Student: The target is a DUF3887 domain-containing protein from Tenacibaculum, possibly just one domain of it.

Target: MKVLYSSILVLFISFSVFSQSKEDYKSTLDLVKKAFNEKKSTLLHAKFDSKLQKELEAKAFAKSIDSLHDEKGNISTYELIMEDDKEKNYLVEFENGSMLIVLYLSPNGSISKFHIKDY

Starting nanobody, numbered sequentially along the chain: QVQLVESGGGLVQAGDSLRLACAASGITFSNYVMGWFRQAPGKEREYIARIYSSGDSTYYADSVKGRYTISRDNAKNTAYLQMNSLKPEDTANYYCAAVRYYSIMPEAEDYSYWGQGTQVTVSS

Co-folded model of the target and the binder:
């Protein structure tokens, strides 16, 4: 009885970790799209880890992202096109073209890598 | 065509100052993060400084902090690296590089455009 419950608990924890990681990336990309399209990029900045937040203040980040919105228009779709142990690359369609978003999440769900690059 | 052209390198004595410039063409300069890198013979390329498009946020490697100042003039499409209190170990080829301003803490691999380099030699 006790050994069986311990084995079941380990399986549930492992499944939850995989599900949480996948859900965290989807949730983060959905936040990117929403924050970008609504010009509320400070909400995206709040998901950055402390290292990234210190590197670029929320106001300066939001100003940069809002300028991109003026150039590219709204995000319509995103699709994962490449990944490894250190990052995920999403092809992101805007009204006025495509770009790459490079993203990595720490285990706690905070953003530890974020780039928007020409495609 | 995008071009980044470094200038201001040369031979100087230890303790001297130099100002490097990086003139950009073919991009909307204010949309880019500018970085400075250096590479001495037989050594790895070193990321030494960056400045975001607004000029409000900068980074310096510990090896140059307090001695180097990065700046930019968006009206002139130019980034600068003021190098003070130069040491022989600052001898290197210095490169500027550019990446879109939507990149936070870019690594060398993330930079899209690179200059040809300008040599700085510091003699003792």
């Amino acid at each position: 009885m006790k050994v069986l419950y311990s084995s079941i608990l380990v399986l549930f924890i492992s499944f939850s970790v995989f599900s949480q990681s996948k859900e965290d990336y989807k949730s983060t990309l959905d936040l990117v799209k929403k924050a970008f399209n609504e010009k509320k990029s400070t909400l995206l900045h709040a998901k950055f880890d402390s290292k990234l937040q210190k590197e670029l203040e929320a106001k300066a980040f939001a100003k940069s992202i809002d300028s991109l919105h003026d150039e590219k228009g709204n995000i319509s779709t995103y699709e994962l096109i490449m990944e490894d142990d250190k990052e995920k690359n999403y092809l992101v369609e805007f009204e006025n073209g495509s770009m790459l978003i490079v993203l990595y999440l720490s285990p706690n769900g905070s953003i530890s890598k974020f780039h928007i690059k020409d495609y | 065509q995008v071009q980044l052209v470094e200038s201001g390198g040369g031979l100087v004595q230890a303790g001297d100052s130099l100002r490097l410039a990086c003139a950009a063409s073919g991009i909307t300069f204010s949309n880019y993060v500018m970085g400075w890198f250096r590479q001495a013979p037989g050594k790895e390329r070193e990321y030494i400084a960056r400045i975001y498009s607004s000029g409000d946020s900068t980074y310096y490697a510990d090896s140059v902090k307090g001695r180097y100042t990065i700046s930019r003039d968006n009206a002139k499409n130019t980034a600068y690296l003021q190098m003070n209190s130069l040491k022989p170990e600052d001898t290197a080829n210095y490169y500027c590089a550019a990446v879109r301003y939507y990149s936070i803490m870019p690594e060398a691999e993330d930079y899209s455009y690179w200059g040809q380099g300008t040599q700085v030699t510091v003699s003792s």

Tutor: Every structure and outcome here is a computed prediction; no affinity has been measured.

Student: True or false: M105V, in CDR3, weakens predicted binding.

Tutor: False; it barely shifts. M105 lies against the target's K51, L52 and E55. The shorter valine still reaches L52 and E55, which apparently suffices. The starting design remains our template, the best so far.

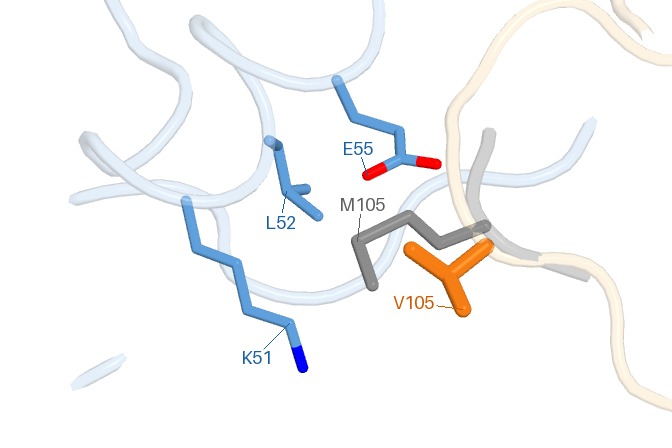
M105V beside target K51, L52 and E55, with the old side chain gray, the new one orange and target residues blue. Only one of the repeated predictions is pictured each time, with dashes for its possible hydrogen bonds; the description keeps to bonds found in a majority of the models.

Student: Rank Y52K, in CDR2, against the template.

Tutor: The template is predicted to bind far more strongly. Y52 hydrogen-bonds to the target's E55 and rests against E55 and L56. Lysine might seem a natural partner for E55, but this variant cannot be placed reliably on the target, so its contacts are unknown.

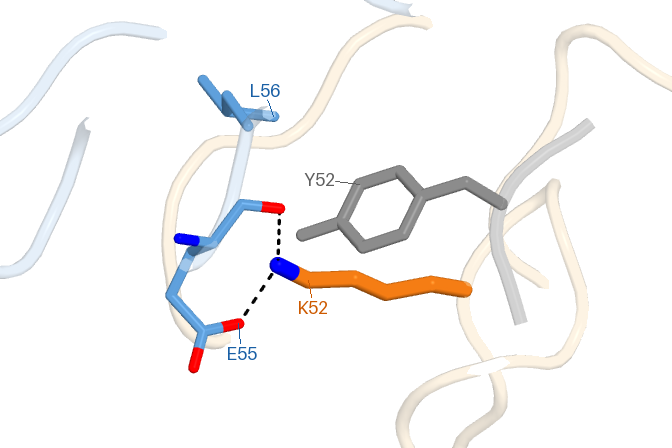
Y52K with target E55 and L56.

Student: Judge Y52D: does predicted binding drop?

Tutor: Yes, it drops, and again no dependable binding arrangement emerges. Since both charges fare poorly, I infer that this position prefers an uncharged side chain that can cover the target's hydrophobic L56. We keep tyrosine.

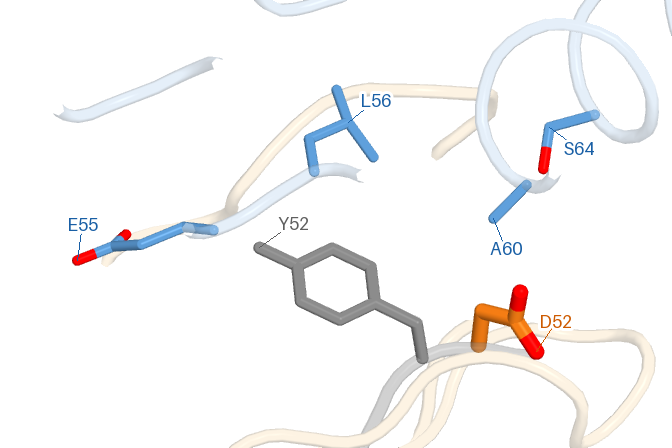
Y52D with target E55, L56, A60 and S64.

Student: True or false: Y101F, in CDR3, makes a weaker binder in the model.

Tutor: False; the two are about level. Y101 touches the target's helical S64 and S67. Phenylalanine retains only S64, while the binder's Y32 gains a hydrogen bond to target D118. The hydroxyl seems dispensable, and the template stays.

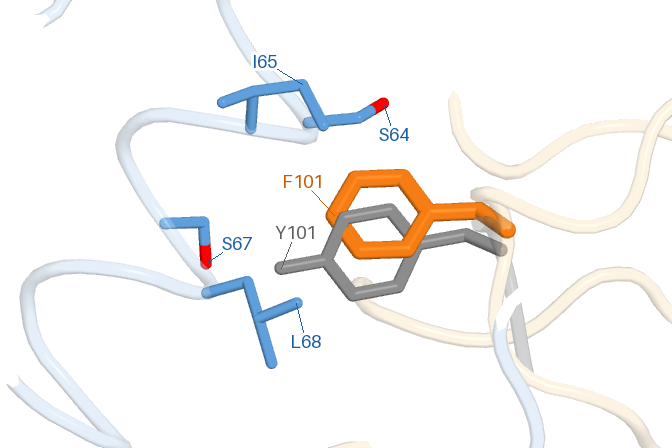
Y101F with target S64, I65, S67 and L68.

Student: Which is expected to bind more strongly, Y101E or the template?

Tutor: The variant, which becomes the new template. Glutamate trades the contacts with target S64 and S67 for one with L56, and the binder's Y102 loses its backbone hydrogen bond to target I116. Those changes don't readily explain the gain, but an aromatic ring is evidently unnecessary here.

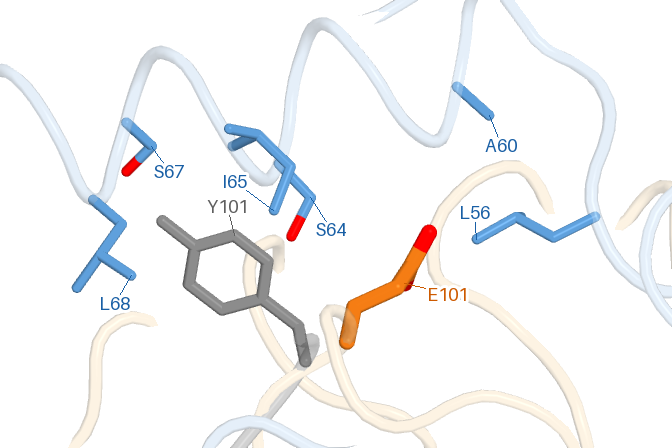
Y101E with target L56, A60, S64 and S67.

Student: Judge M105F: does computed binding fall?

Tutor: No, it climbs. Methionine lay along the target's K51, L52 and E55, whereas phenylalanine settles among F48, L52, L56 and F114. A large, flat ring probably fills that hydrophobic cluster better. The binder also repositions: its S53 and the backbone of S30 gain hydrogen bonds to target K63, while Y52 lets go of target E55. F105 joins the template.

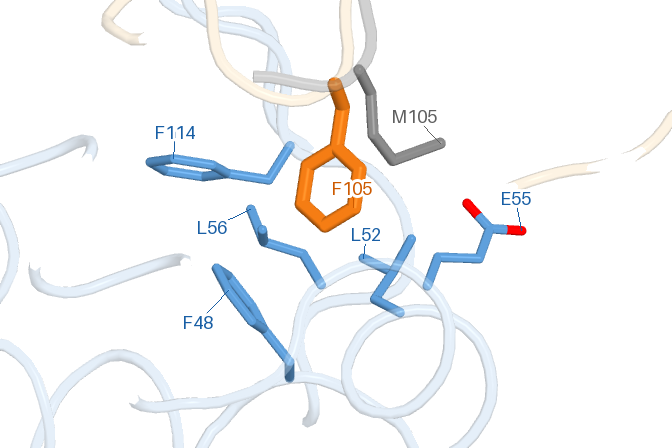
M105F with target F48, L52, L56 and F114, the old binder superimposed on the new pose.

Student: True or false: P106V, next along CDR3, weakens predicted binding.

Tutor: True, and by a lot. Proline only grazes the target's H115, and valine makes no lasting contact. Elsewhere, the binder's D110 swaps a hydrogen bond to H115 for a salt bridge with K117, and Y102 leaves target S67. These shifts hardly account for so large a loss. Proline restricts the backbone, so it may hold the loop in shape. We keep it.

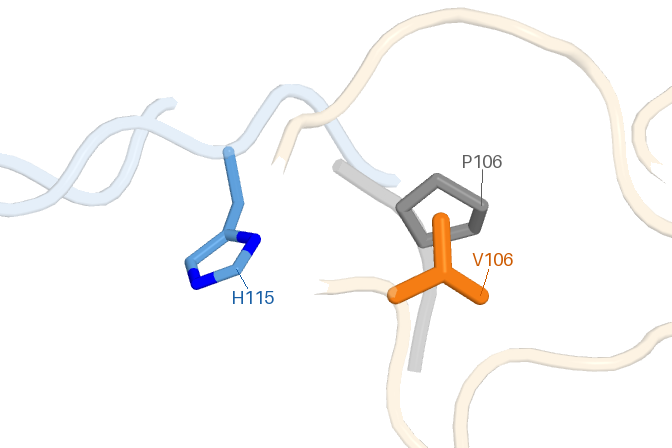
P106V with target H115.

Student: Rank D56E, in CDR2, against the template.

Tutor: They look equivalent in the prediction. The binder's D56 just brushes the target's E57. The longer glutamate brings its negative charge close to E57, which offers no attraction but has no evident cost. D56 stays.

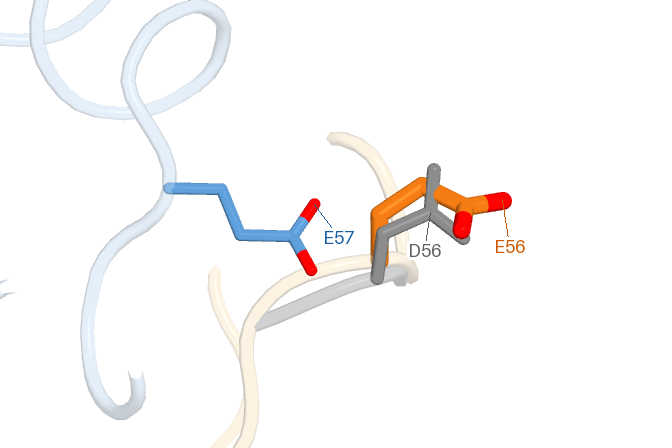
D56E with target E57.

Student: Judge R50K, also in CDR2: does modelled binding drop?

Tutor: No, it holds steady. Arginine forms a salt bridge with the target's E55, and lysine preserves it, while the binder's Y52 regains its hydrogen bond to E55. Either positive side chain seems to serve, so the template is unchanged.

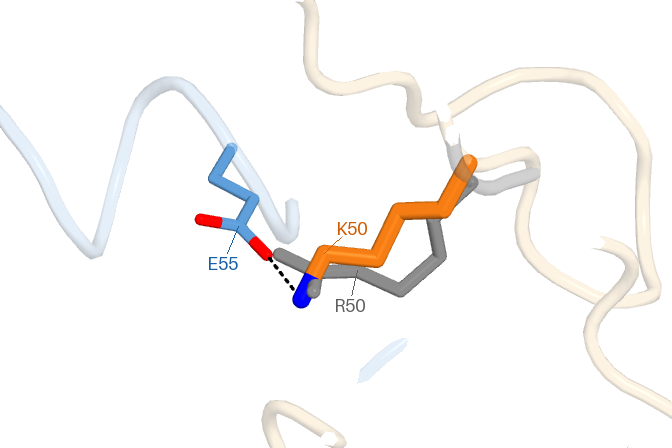
R50K with target E55.

Student: True or false: Y52L lowers predicted affinity.

Tutor: False; it hardly moves. In this template, Y52 rests on the target's L56 without bonding to E55. Leucine makes only glancing contact with L56, A60 and S64, and the binder's S54 takes over hydrogen bonding to target K63 from S30 and S53. That fits a preference for uncharged residues, although the charged replacements were made in an earlier template. Y52 remains.

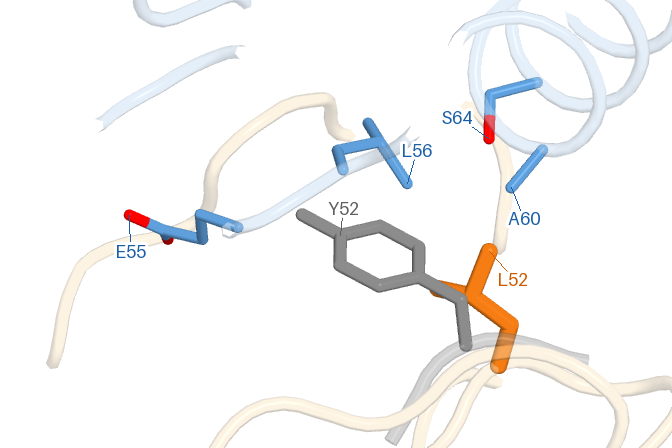
Y52L with target E55, L56, A60 and S64.

Student: How does E101D rank against the template?

Tutor: Neither is predicted to be stronger. By now E101 leans on the target's S64 and hydrogen-bonds to it through the backbone. Aspartate keeps that bond, loses the packing and adds a hydrogen bond to S67. Both acids appear to suit this polar stretch of helix. We stay with glutamate.

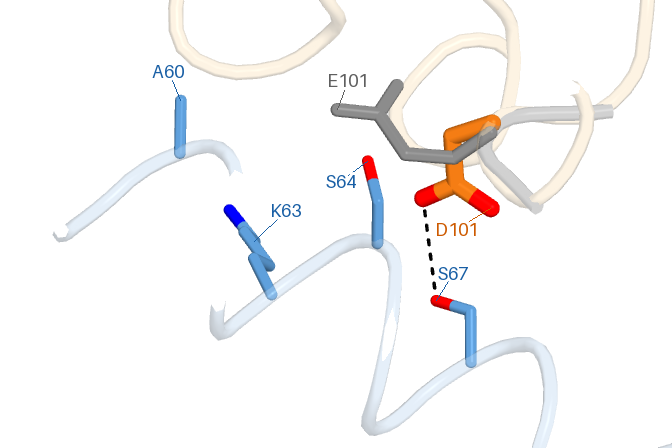
E101D with target K63, S64 and S67.

Student: Judge F105L: does expected binding decline?

Tutor: Yes, it declines. Leucine gives up the target's F48, L56 and F114 and lies against K51, L52 and E55, as methionine did. The binder shifts too, and its S30 and S53 lose their bonds to target K63. Methionine, valine and leucine are all hydrophobic, so phenylalanine's advantage probably lies in its size and aromatic shape. F105 stays.

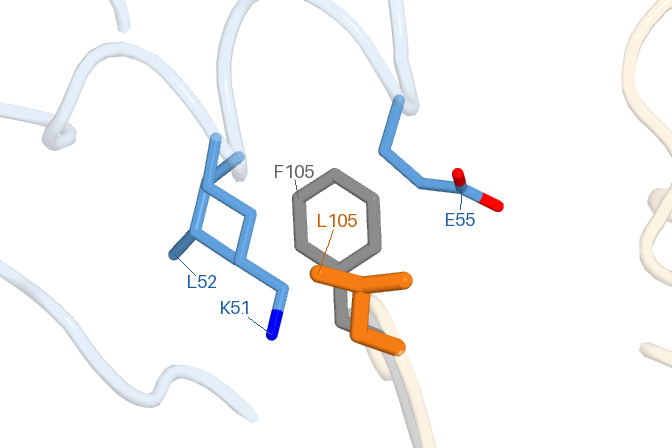
F105L with target K51, L52 and E55, the old binder superimposed on the new pose.

Student: True or false: S30N, in CDR1, weakens binding in the model.

Tutor: False; it is essentially unchanged. Serine and asparagine both hydrogen-bond to the target's K63 through the backbone, which likely explains why the side chain makes so little difference. The template keeps S30.

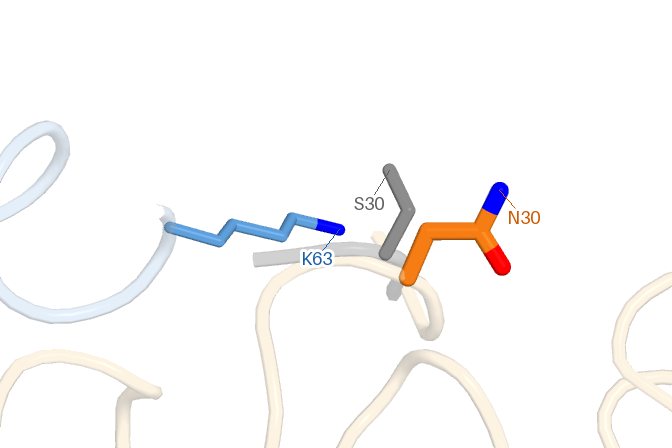
S30N with target K63.

Student: Rank R50P against the template.

Tutor: The template has the stronger predicted binding. Proline cannot form the salt bridge and scarcely reaches the target's E55. The binder's S57 also loses its hold on target L56 and E57. Since lysine was tolerated, the missing positive charge is a plausible cause, though proline may also distort the backbone. We keep R50.

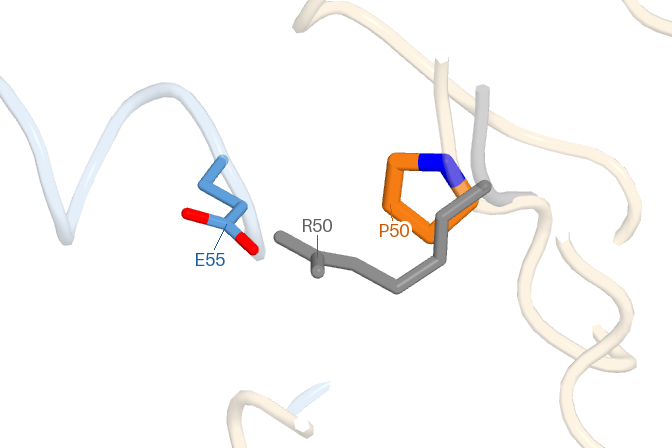
R50P with target E55.

Student: Judge S54L, in CDR2: does predicted binding drop?

Tutor: No, it climbs sharply. The small serine only skims the target's A60, while leucine spreads across K59, A60 and K63. Lysines have long hydrocarbon stems, so together with alanine they can offer a nonpolar surface that probably suits leucine. The binder's E101 also gains a salt bridge with K63, and D56 settles against target E57. This is the new template.

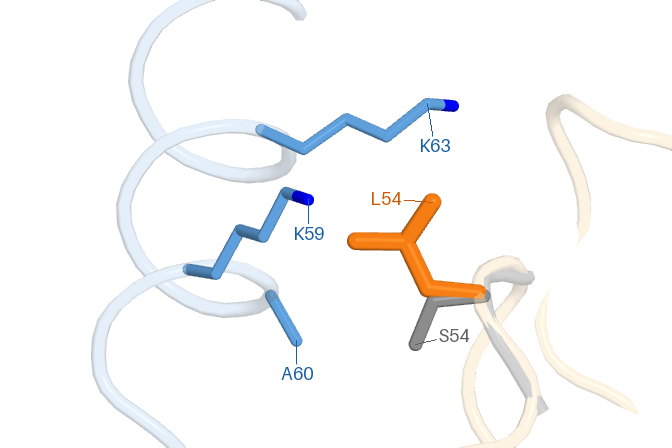
S54L with target K59, A60 and K63.

Student: True or false: S103F, in CDR3, makes a weaker predicted binder.

Tutor: False; it becomes stronger. Serine has only a faint contact with the target's I116. Phenylalanine extends over M99, K117 and D118, probably covering surface that serine left unused. The binder's F105 adds a backbone hydrogen bond to target H115, and E107 forms a salt bridge with K117, although I104 loses contact with target I65. F103 is carried forward.

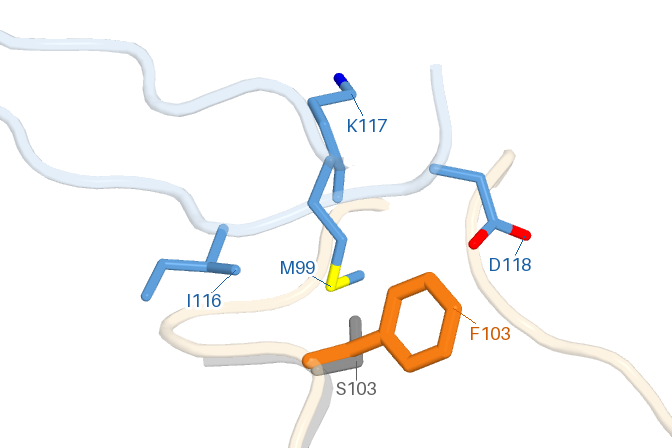
S103F with target M99, I116, K117 and D118.

Student: Which design is best overall?

Tutor: This latest template, combining Y101E, M105F, S54L and S103F. It is predicted to bind far more strongly than the starting nanobody, and its interface is modelled with confidence.

Final sequence: QVQLVESGGGLVQAGDSLRLACAASGITFSNYVMGWFRQAPGKEREYIARIYSLGDSTYYADSVKGRYTISRDNAKNTAYLQMNSLKPEDTANYYCAAVREYFIFPEAEDYSYWGQGTQVTVSS

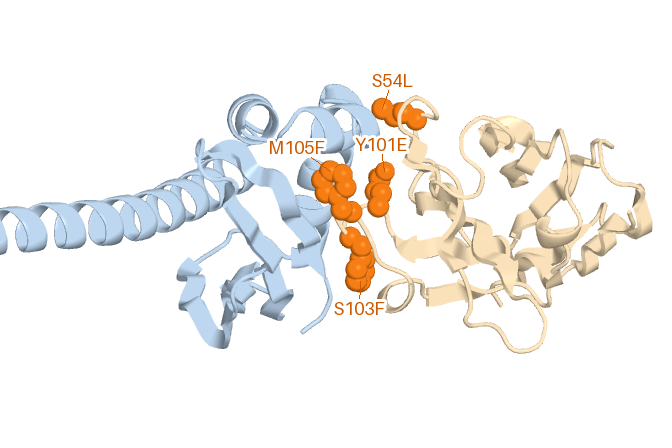
The final complex, with the target pale blue, the binder pale orange and side chains that differ from the start as orange spheres.

Student: So what does this target want from a binder?

Tutor: The predictions favor a hydrophobic CDR3 core. An aromatic ring at binder position 105 fits among the target's F48, L52, L56 and F114, and another at 103 covers M99 and K117. Binder I104 contacts target F61, F114 and I116, and Y102 contacts L68 and M99, though neither was replaced. In CDR2, the predictions favor leucine at 54 against target K59, A60 and K63, and tyrosine or leucine at 52 near target L56.

Around that core, they favor complementary charges: arginine or lysine at binder position 50 for target E55, and an acid at 101, where glutamate ends up paired with target K63. Binder R100 pairs with target E71, and E107 and E109 with K117, although their contributions were not tested individually. Binder positions 30 and 56 tolerate the conservative replacements tried.

The predictions argue against a charge at binder position 52, proline at 50, a smaller aliphatic side chain in place of F105, and giving up P106, which seems to matter despite having so little contact with the target.